User: The target is a C-type lysozyme inhibitor domain-containing protein from Rhodanobacteraceae: MKPPRTLLIIPALLLAGCQTPAPGVTAKTFSYRCDDGRSVQASYPDADTAVLTLAGHAHRLHIARSADGARYVGDTWQWWTKGMHDASLAPLKPGETYASAPGVACHAP

The starting antibody Fv is: VH: QVQLVQSGAEVKKPGASVKVSCKASGYTFTHYSINWVRQATGQGLEWMGWMIPEDGETGYAQKFQGRVTMTRNTSISTAYMELSSLRSEDTAVYYCAREWYGDPALDDDPKAVWGQGTTVTVSS VL: QSVLTQPPSVSAAPGQKVTISCSGSSSNIGSHFVYWYQQLPGTAPKLLIYSNSKRESGIPDRFSGSKSGTSATLGITGLQTGDEADYYCGTDDNSGTLRIVFGGGTKLTVL

In silico complex, binder last:
């Protein structure tokens, strides 16, 4: 498997089983407001993955190729970040790995 | 500080090739894509392609497909763009630029950073 | 030819306002964030506006950006002679091979 086009160094931490976890990586959640009024919460647990919460449902997306920024695809969504505070959310039609539908701009403070 | 420093000006004859270097510093070179953009005198910006330093993958603009090769040497954090079969219309300033990319471990967004430009003159 | 269309030139007196348009399609401006560059003579492009309307650090608030449909606009108020430059819009395009596209540039003259 090839590494993603845009690699981030995300330390791999092994969490203890059912015991008190060691001091570890605190996952940051970004809260976005989109121009169409939707709210998106996103976290990035590793270099390859974005987890979006849309209308209370979690969607696990995986890094894909892009000329610029970080593009994540999965389920029926494309999430394309330009930095961590600006992103575009677009639906994927059946069979697409690159959204043909226009995206909506989403911003986090 | 993040910098992209390009090789010096070149004068070439038609039919020759040119290879422009772009040395990165102040960041982890393999974490960001490099784009190449050129600008002929008095003309606009023209995107040439992207290259991913981690594995060397490239995507070229169709206009340059077959004449351009974008490569890197990760041990010295340097990207390269080679353009072959030069013509007078290839006379331009050539720029490397680092892509926009977010780092989830950092709360601050990196922005596009451009090299200073490399003038390539193609004349007989 | 440029994929995005800008007027070749605009001009206005010091202290006045100008706008610079950038026209594209659903595969570029309609679907992607727009950014604007200022290019002073003999220099590399300098980022002014990103994410349609956000100013880069150090850019005064008299520079503004907006986007509607498949068009984007750069606004500059309180024009100064130091604003004479070429201005470019840019964005992603997915109509074929994934790529970056630019406007043809607009030369701003401050008379």

Where do they meet?

Advisor: All structures and outcomes here are computed predictions, untested by experiment. The modelled site centres on target R65 to A70, W80 to A87, and Y98. Antibody residues are marked VH or VL, and numbering runs sequentially along each chain. Each mutant is built on and compared with the incumbent, the best design so far, and only improvements carry forward.

User: What's the binding verdict on VH W100Y?

Advisor: Unfavorable: much weaker predicted binding. This CDR-H3 tryptophan rests against target D68 and K82, with backbone hydrogen bonds involving D68 and G69. Tyrosine is also aromatic, yet gives no reliable complex, so the cause is unclear.

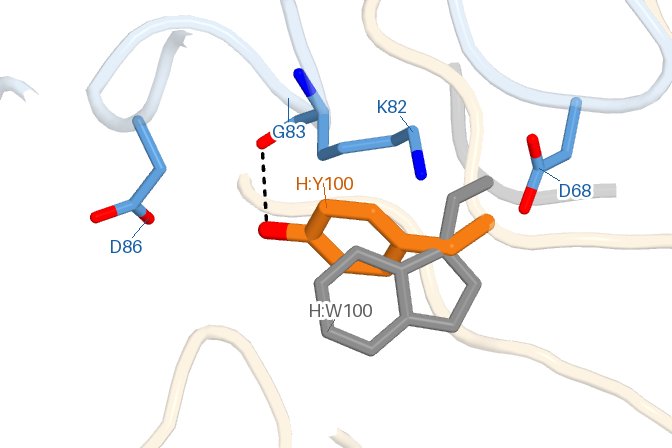
VH W100Y, old side chain gray and new orange, with target D68, K82, G83 and D86 in blue. Each close-up shows one of several predicted models, with close polar atoms joined by dashes; a bond that most other predictions lack is treated as absent in the text.

User: How does VH D103I/VL L98P change binding?

Advisor: It leaves predicted binding about as is. VH D103 only grazes target M84, whereas isoleucine meets A47. The VL proline keeps target Y98 but gives up R65 and S66, and VH D107 loses its salt bridge to target K28. Gains and losses may cancel.

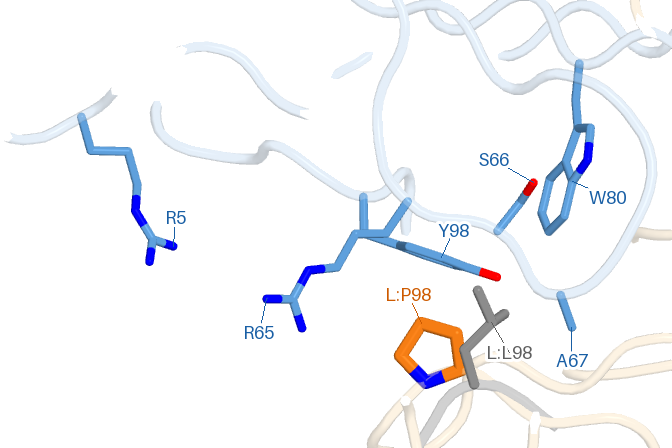
VL L98P with target R65, S66, W80 and Y98.

User: Is VH P104V an improvement?

Advisor: No, a predicted regression. The CDR-H3 proline nestles against target L8, Y44 and M84, while the valine mutant cannot be placed with confidence. Both are nonpolar, so the ring's shape or its restraint on the backbone may matter.

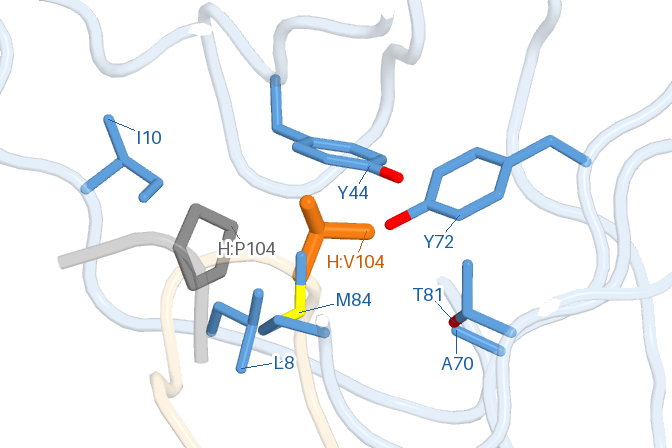
VH P104V laid onto the earlier pose, with target L8, Y44 and M84.

User: After VH D109W, does binding go down?

Advisor: Yes, predicted binding falls sharply. This CDR-H3 aspartate lies against target G83 and H85 and hydrogen-bonds to the M84 backbone. Tryptophan, far bulkier and unable to accept such a bond, yields no dependable pose.

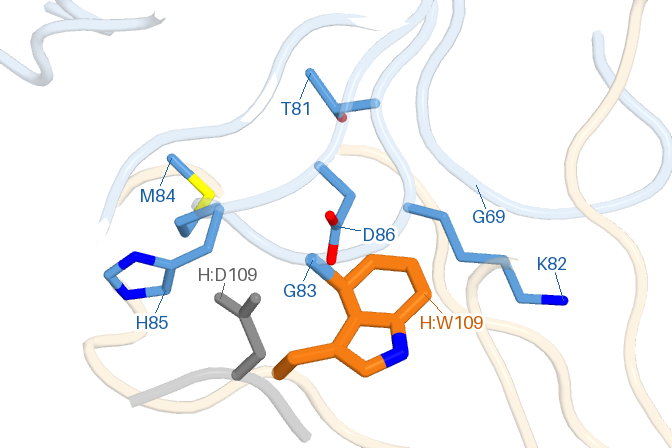
VH D109W with target G83, M84, H85 and D86.

User: Is VH W100L a neutral substitution?

Advisor: Yes, roughly neutral in the prediction. Leucine merely brushes target D68, but the pose shifts and VH Y101 takes up contacts with target D68 and K82. The neighbour may compensate, making the tryptophan dispensable.

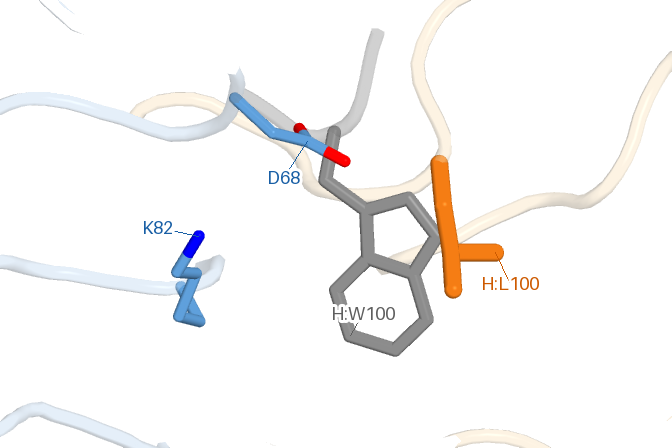
VH W100L with target D68 and K82.

User: What's the verdict on VH D109E?

Advisor: Unfavorable: far weaker modelled binding, with no trustworthy pose. Glutamate keeps the charge but adds a carbon. Since tryptophan also fares badly, aspartate's short reach to the target M84 backbone is plausibly what suits this spot.

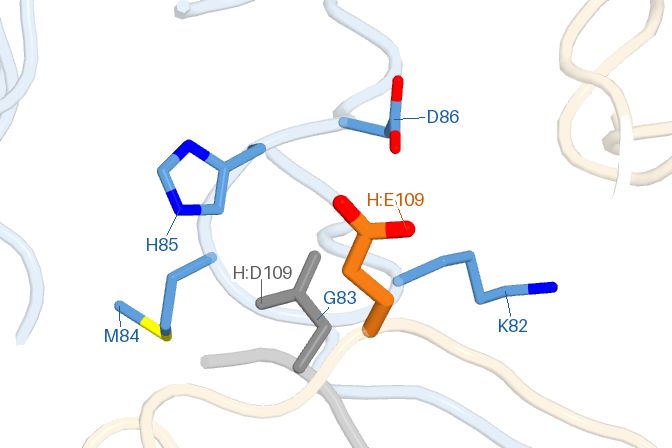
VH D109E with target G83, M84, H85 and D86.

User: What does VH H31G/VL K54Y do to binding?

Advisor: It severely erodes predicted binding. VH H31 in CDR-H1 touches target L7 and I9, and VL K54 in CDR-L2 forms a salt bridge with target D86. The mutant lacks both that side chain and that charge, and finds no convincing placement. Either substitution could be responsible.

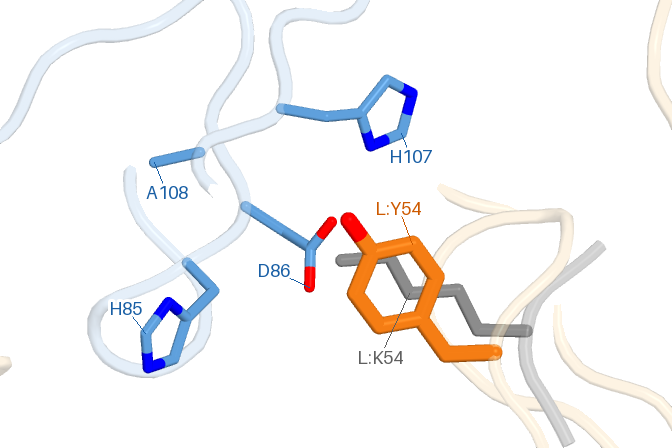
VL K54Y with target H85, D86 and H107.

User: Does VH D107L/VL F33L represent an improvement?

Advisor: No, a large predicted regression. VH D107 pairs with target K28 and hydrogen-bonds to H85, while VL F33 in CDR-L1 covers target K82, D86, A87 and A105. Leucine supplies neither the charge nor the flat ring. No reliable complex emerges, and the two effects cannot be separated.

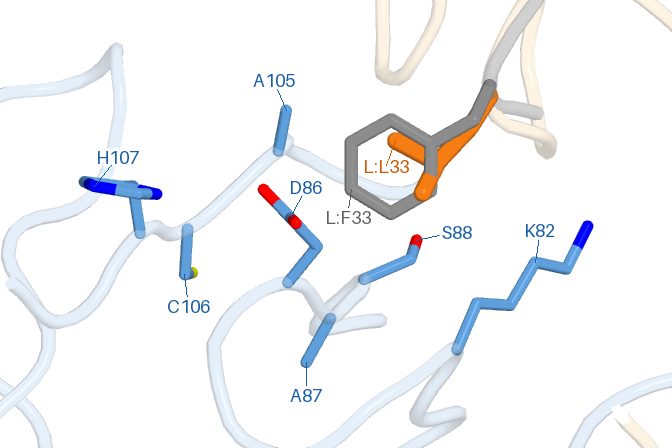
VL F33L with target K82, D86, A87 and A105.

User: Does binding drop with VH Y101D?

Advisor: Yes, it is predicted to drop steeply, leaving the pose uncertain. The CDR-H3 tyrosine leans on target T6 and A70. Aspartate offers much less surface, and its charge may be unwelcome near a target loop carrying D68.

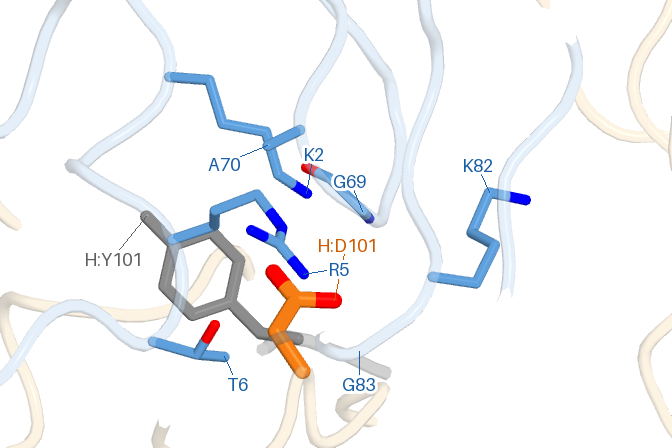
VH Y101D with target T6, G69, A70 and K82.

User: Is VL N94T neutral for binding?

Advisor: No, it's predicted to be beneficial, and this mutant becomes the incumbent. The CDR-L3 asparagine touches target Y98 and hydrogen-bonds to the A99 backbone. Threonine gives up that bond but meets both W80 and Y98, whose rings may suit its methyl group. The pose also shifts, bringing VH W50 against target R65.

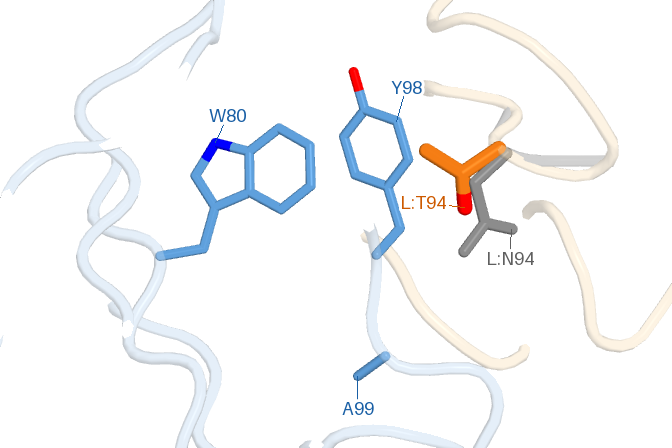
VL N94T with target W80, Y98 and A99.

User: What's the binding verdict on VH W100K?

Advisor: Unfavorable: weaker predicted binding. In the incumbent, the tryptophan lies along target G69, A70, K82 and G83, whereas lysine only skims D68. VH Y101 picks up target K82 and G83, apparently too little compensation, and VL S51 loses its packing against target D86.

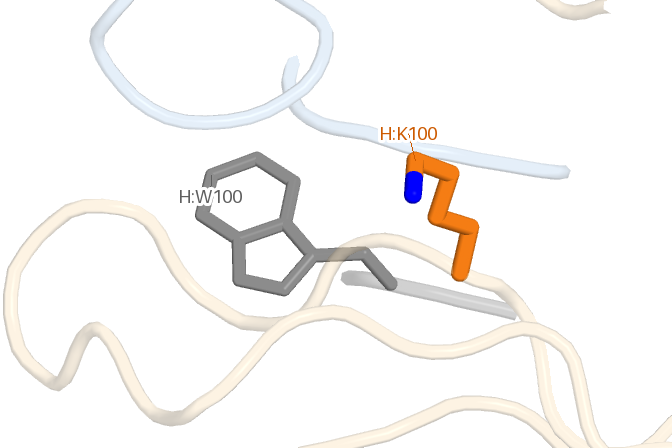
VH W100K, with the old binder laid onto the new pose and no target residue near enough to draw.

User: How does VH W100K/D103P change binding?

Advisor: It boosts predicted binding, and both substitutions join the incumbent. The lysine has no lasting target contact, and proline touches target A47 as aspartate does. In a shifted pose, VH W50 gains target S66 and VH Y101 gains target K82 and G83. Because VH W100K alone does worse, the proline makes the difference in this background, perhaps by stiffening CDR-H3. Its effect without the lysine is unknown.

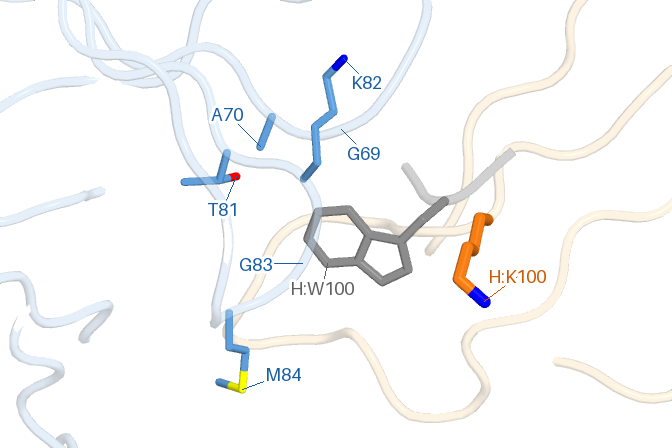
VH W100K with target G69, A70, K82 and G83.

User: Is VH I52S an improvement?

Advisor: Yes, a predicted improvement, and it carries forward. Both side chains at this CDR-H2 position touch target R65. With serine, VH E54 also reaches R65, VH S33 meets target A67, and VL T97 gains a backbone hydrogen bond to target Y98, though VH E57 loses its salt bridge to R65. A small polar residue may let the loop settle around the arginine.

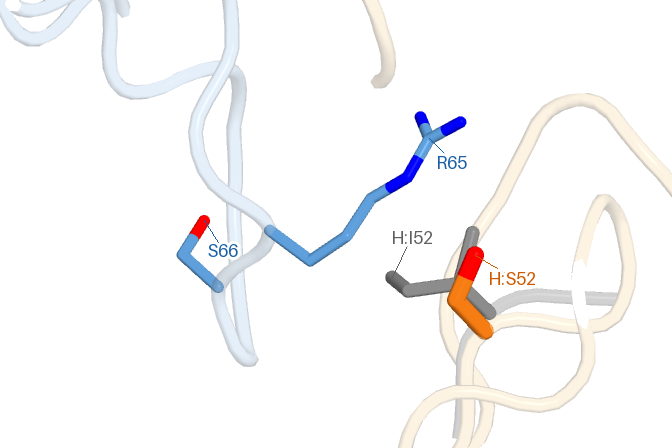
VH I52S with target R65 and S66.

User: After VH G102S, does binding go down?

Advisor: No, predicted binding stays about level, so the incumbent stands. The CDR-H3 glycine hardly reaches target G69 and A70, and serine makes no consistent contact. VH E99 gains a hydrogen bond to the target G69 backbone as VH Y101 loses one, possibly an even trade. The VH S33 packing and VL T97 bond also disappear, at little apparent cost.

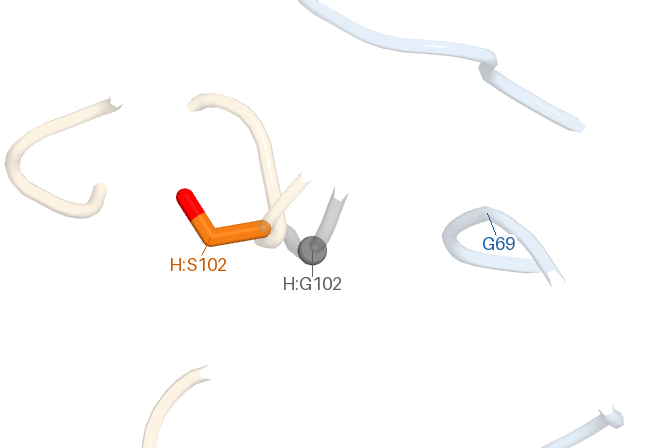
VH G102S with target G69.

User: Is VH E54G a neutral substitution?

Advisor: Yes, essentially neutral as modelled, and it is not kept. Glutamate rests against target R65, and glycine drops that contact. Other CDR-H2 residues also meet the arginine, which may make this one redundant.

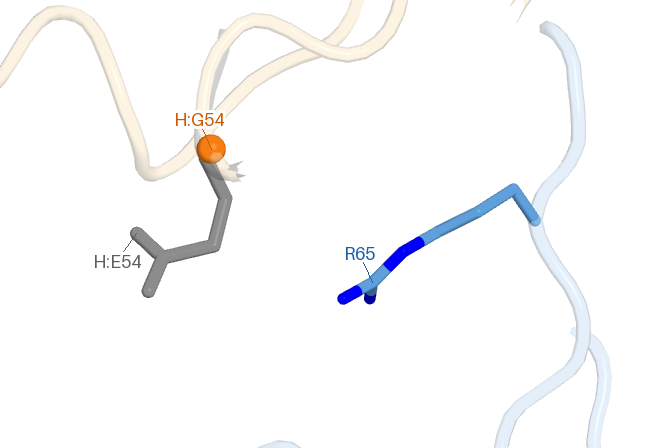
VH E54G with target R65.

User: What's the verdict on VL T94S?

Advisor: Indifferent: no real change in predicted binding, so threonine stays. In the incumbent it touches only target Y98, as serine does. Its methyl group therefore seems unnecessary here, and a small hydroxyl-bearing side chain appears sufficient.

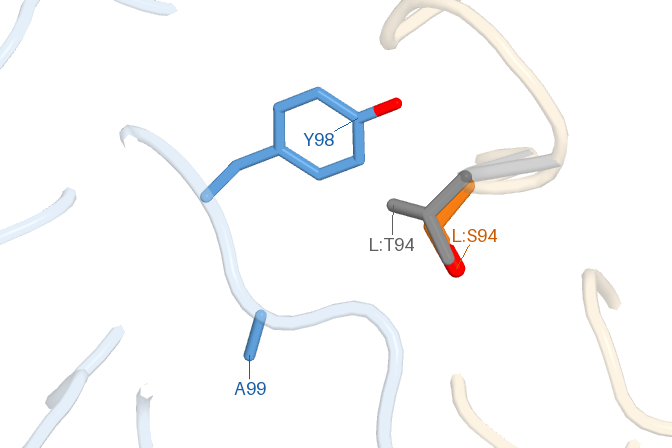
VL T94S with target Y98 and A99.

User: Which design is best overall?

Advisor: The one carrying VH I52S/W100K/D103P and VL N94T, which has a confidently modelled interface and is predicted to bind far better than the start: VH: QVQLVQSGAEVKKPGASVKVSCKASGYTFTHYSINWVRQATGQGLEWMGWMSPEDGETGYAQKFQGRVTMTRNTSISTAYMELSSLRSEDTAVYYCAREKYGPPALDDDPKAVWGQGTTVTVSS VL: QSVLTQPPSVSAAPGQKVTISCSGSSSNIGSHFVYWYQQLPGTAPKLLIYSNSKRESGIPDRFSGSKSGTSATLGITGLQTGDEADYYCGTDDTSGTLRIVFGGGTKLTVL

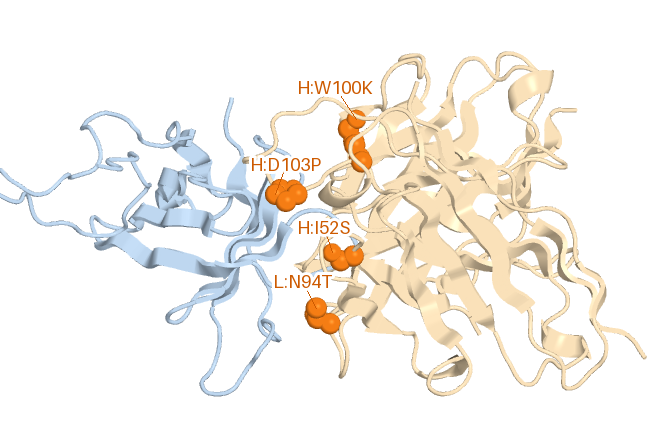
The whole final complex, target pale blue and binder pale orange, with side chains that differ from the start as orange spheres.

User: What does this target want from a binder?

Advisor: The predictions favor surrounding target R65 to A67 with aromatic VH W50, a small serine at VH 52, and acidic VH D55 to pair with the arginine. In CDR-H3 they favor a tyrosine at VH 101 against target K82 and G83, and prolines at VH 103 by target A47 and VH 104 by target Y44, Y72 and T81.

On the VL side, the modelled interface has the ring of VL F33 over target K82 and D86, salt bridges from VL D92 to K82 and VL K54 to D86, and threonine or serine at VL 94 beside target Y98.

The predictions argue against tyrosine at VH 100, lysine there without VH P103, aspartate at VH 101, valine at VH 104, and larger residues replacing VH D109. They also disfavor VH H31G/VL K54Y and VH D107L/VL F33L, although that evidence applies only to the pairs.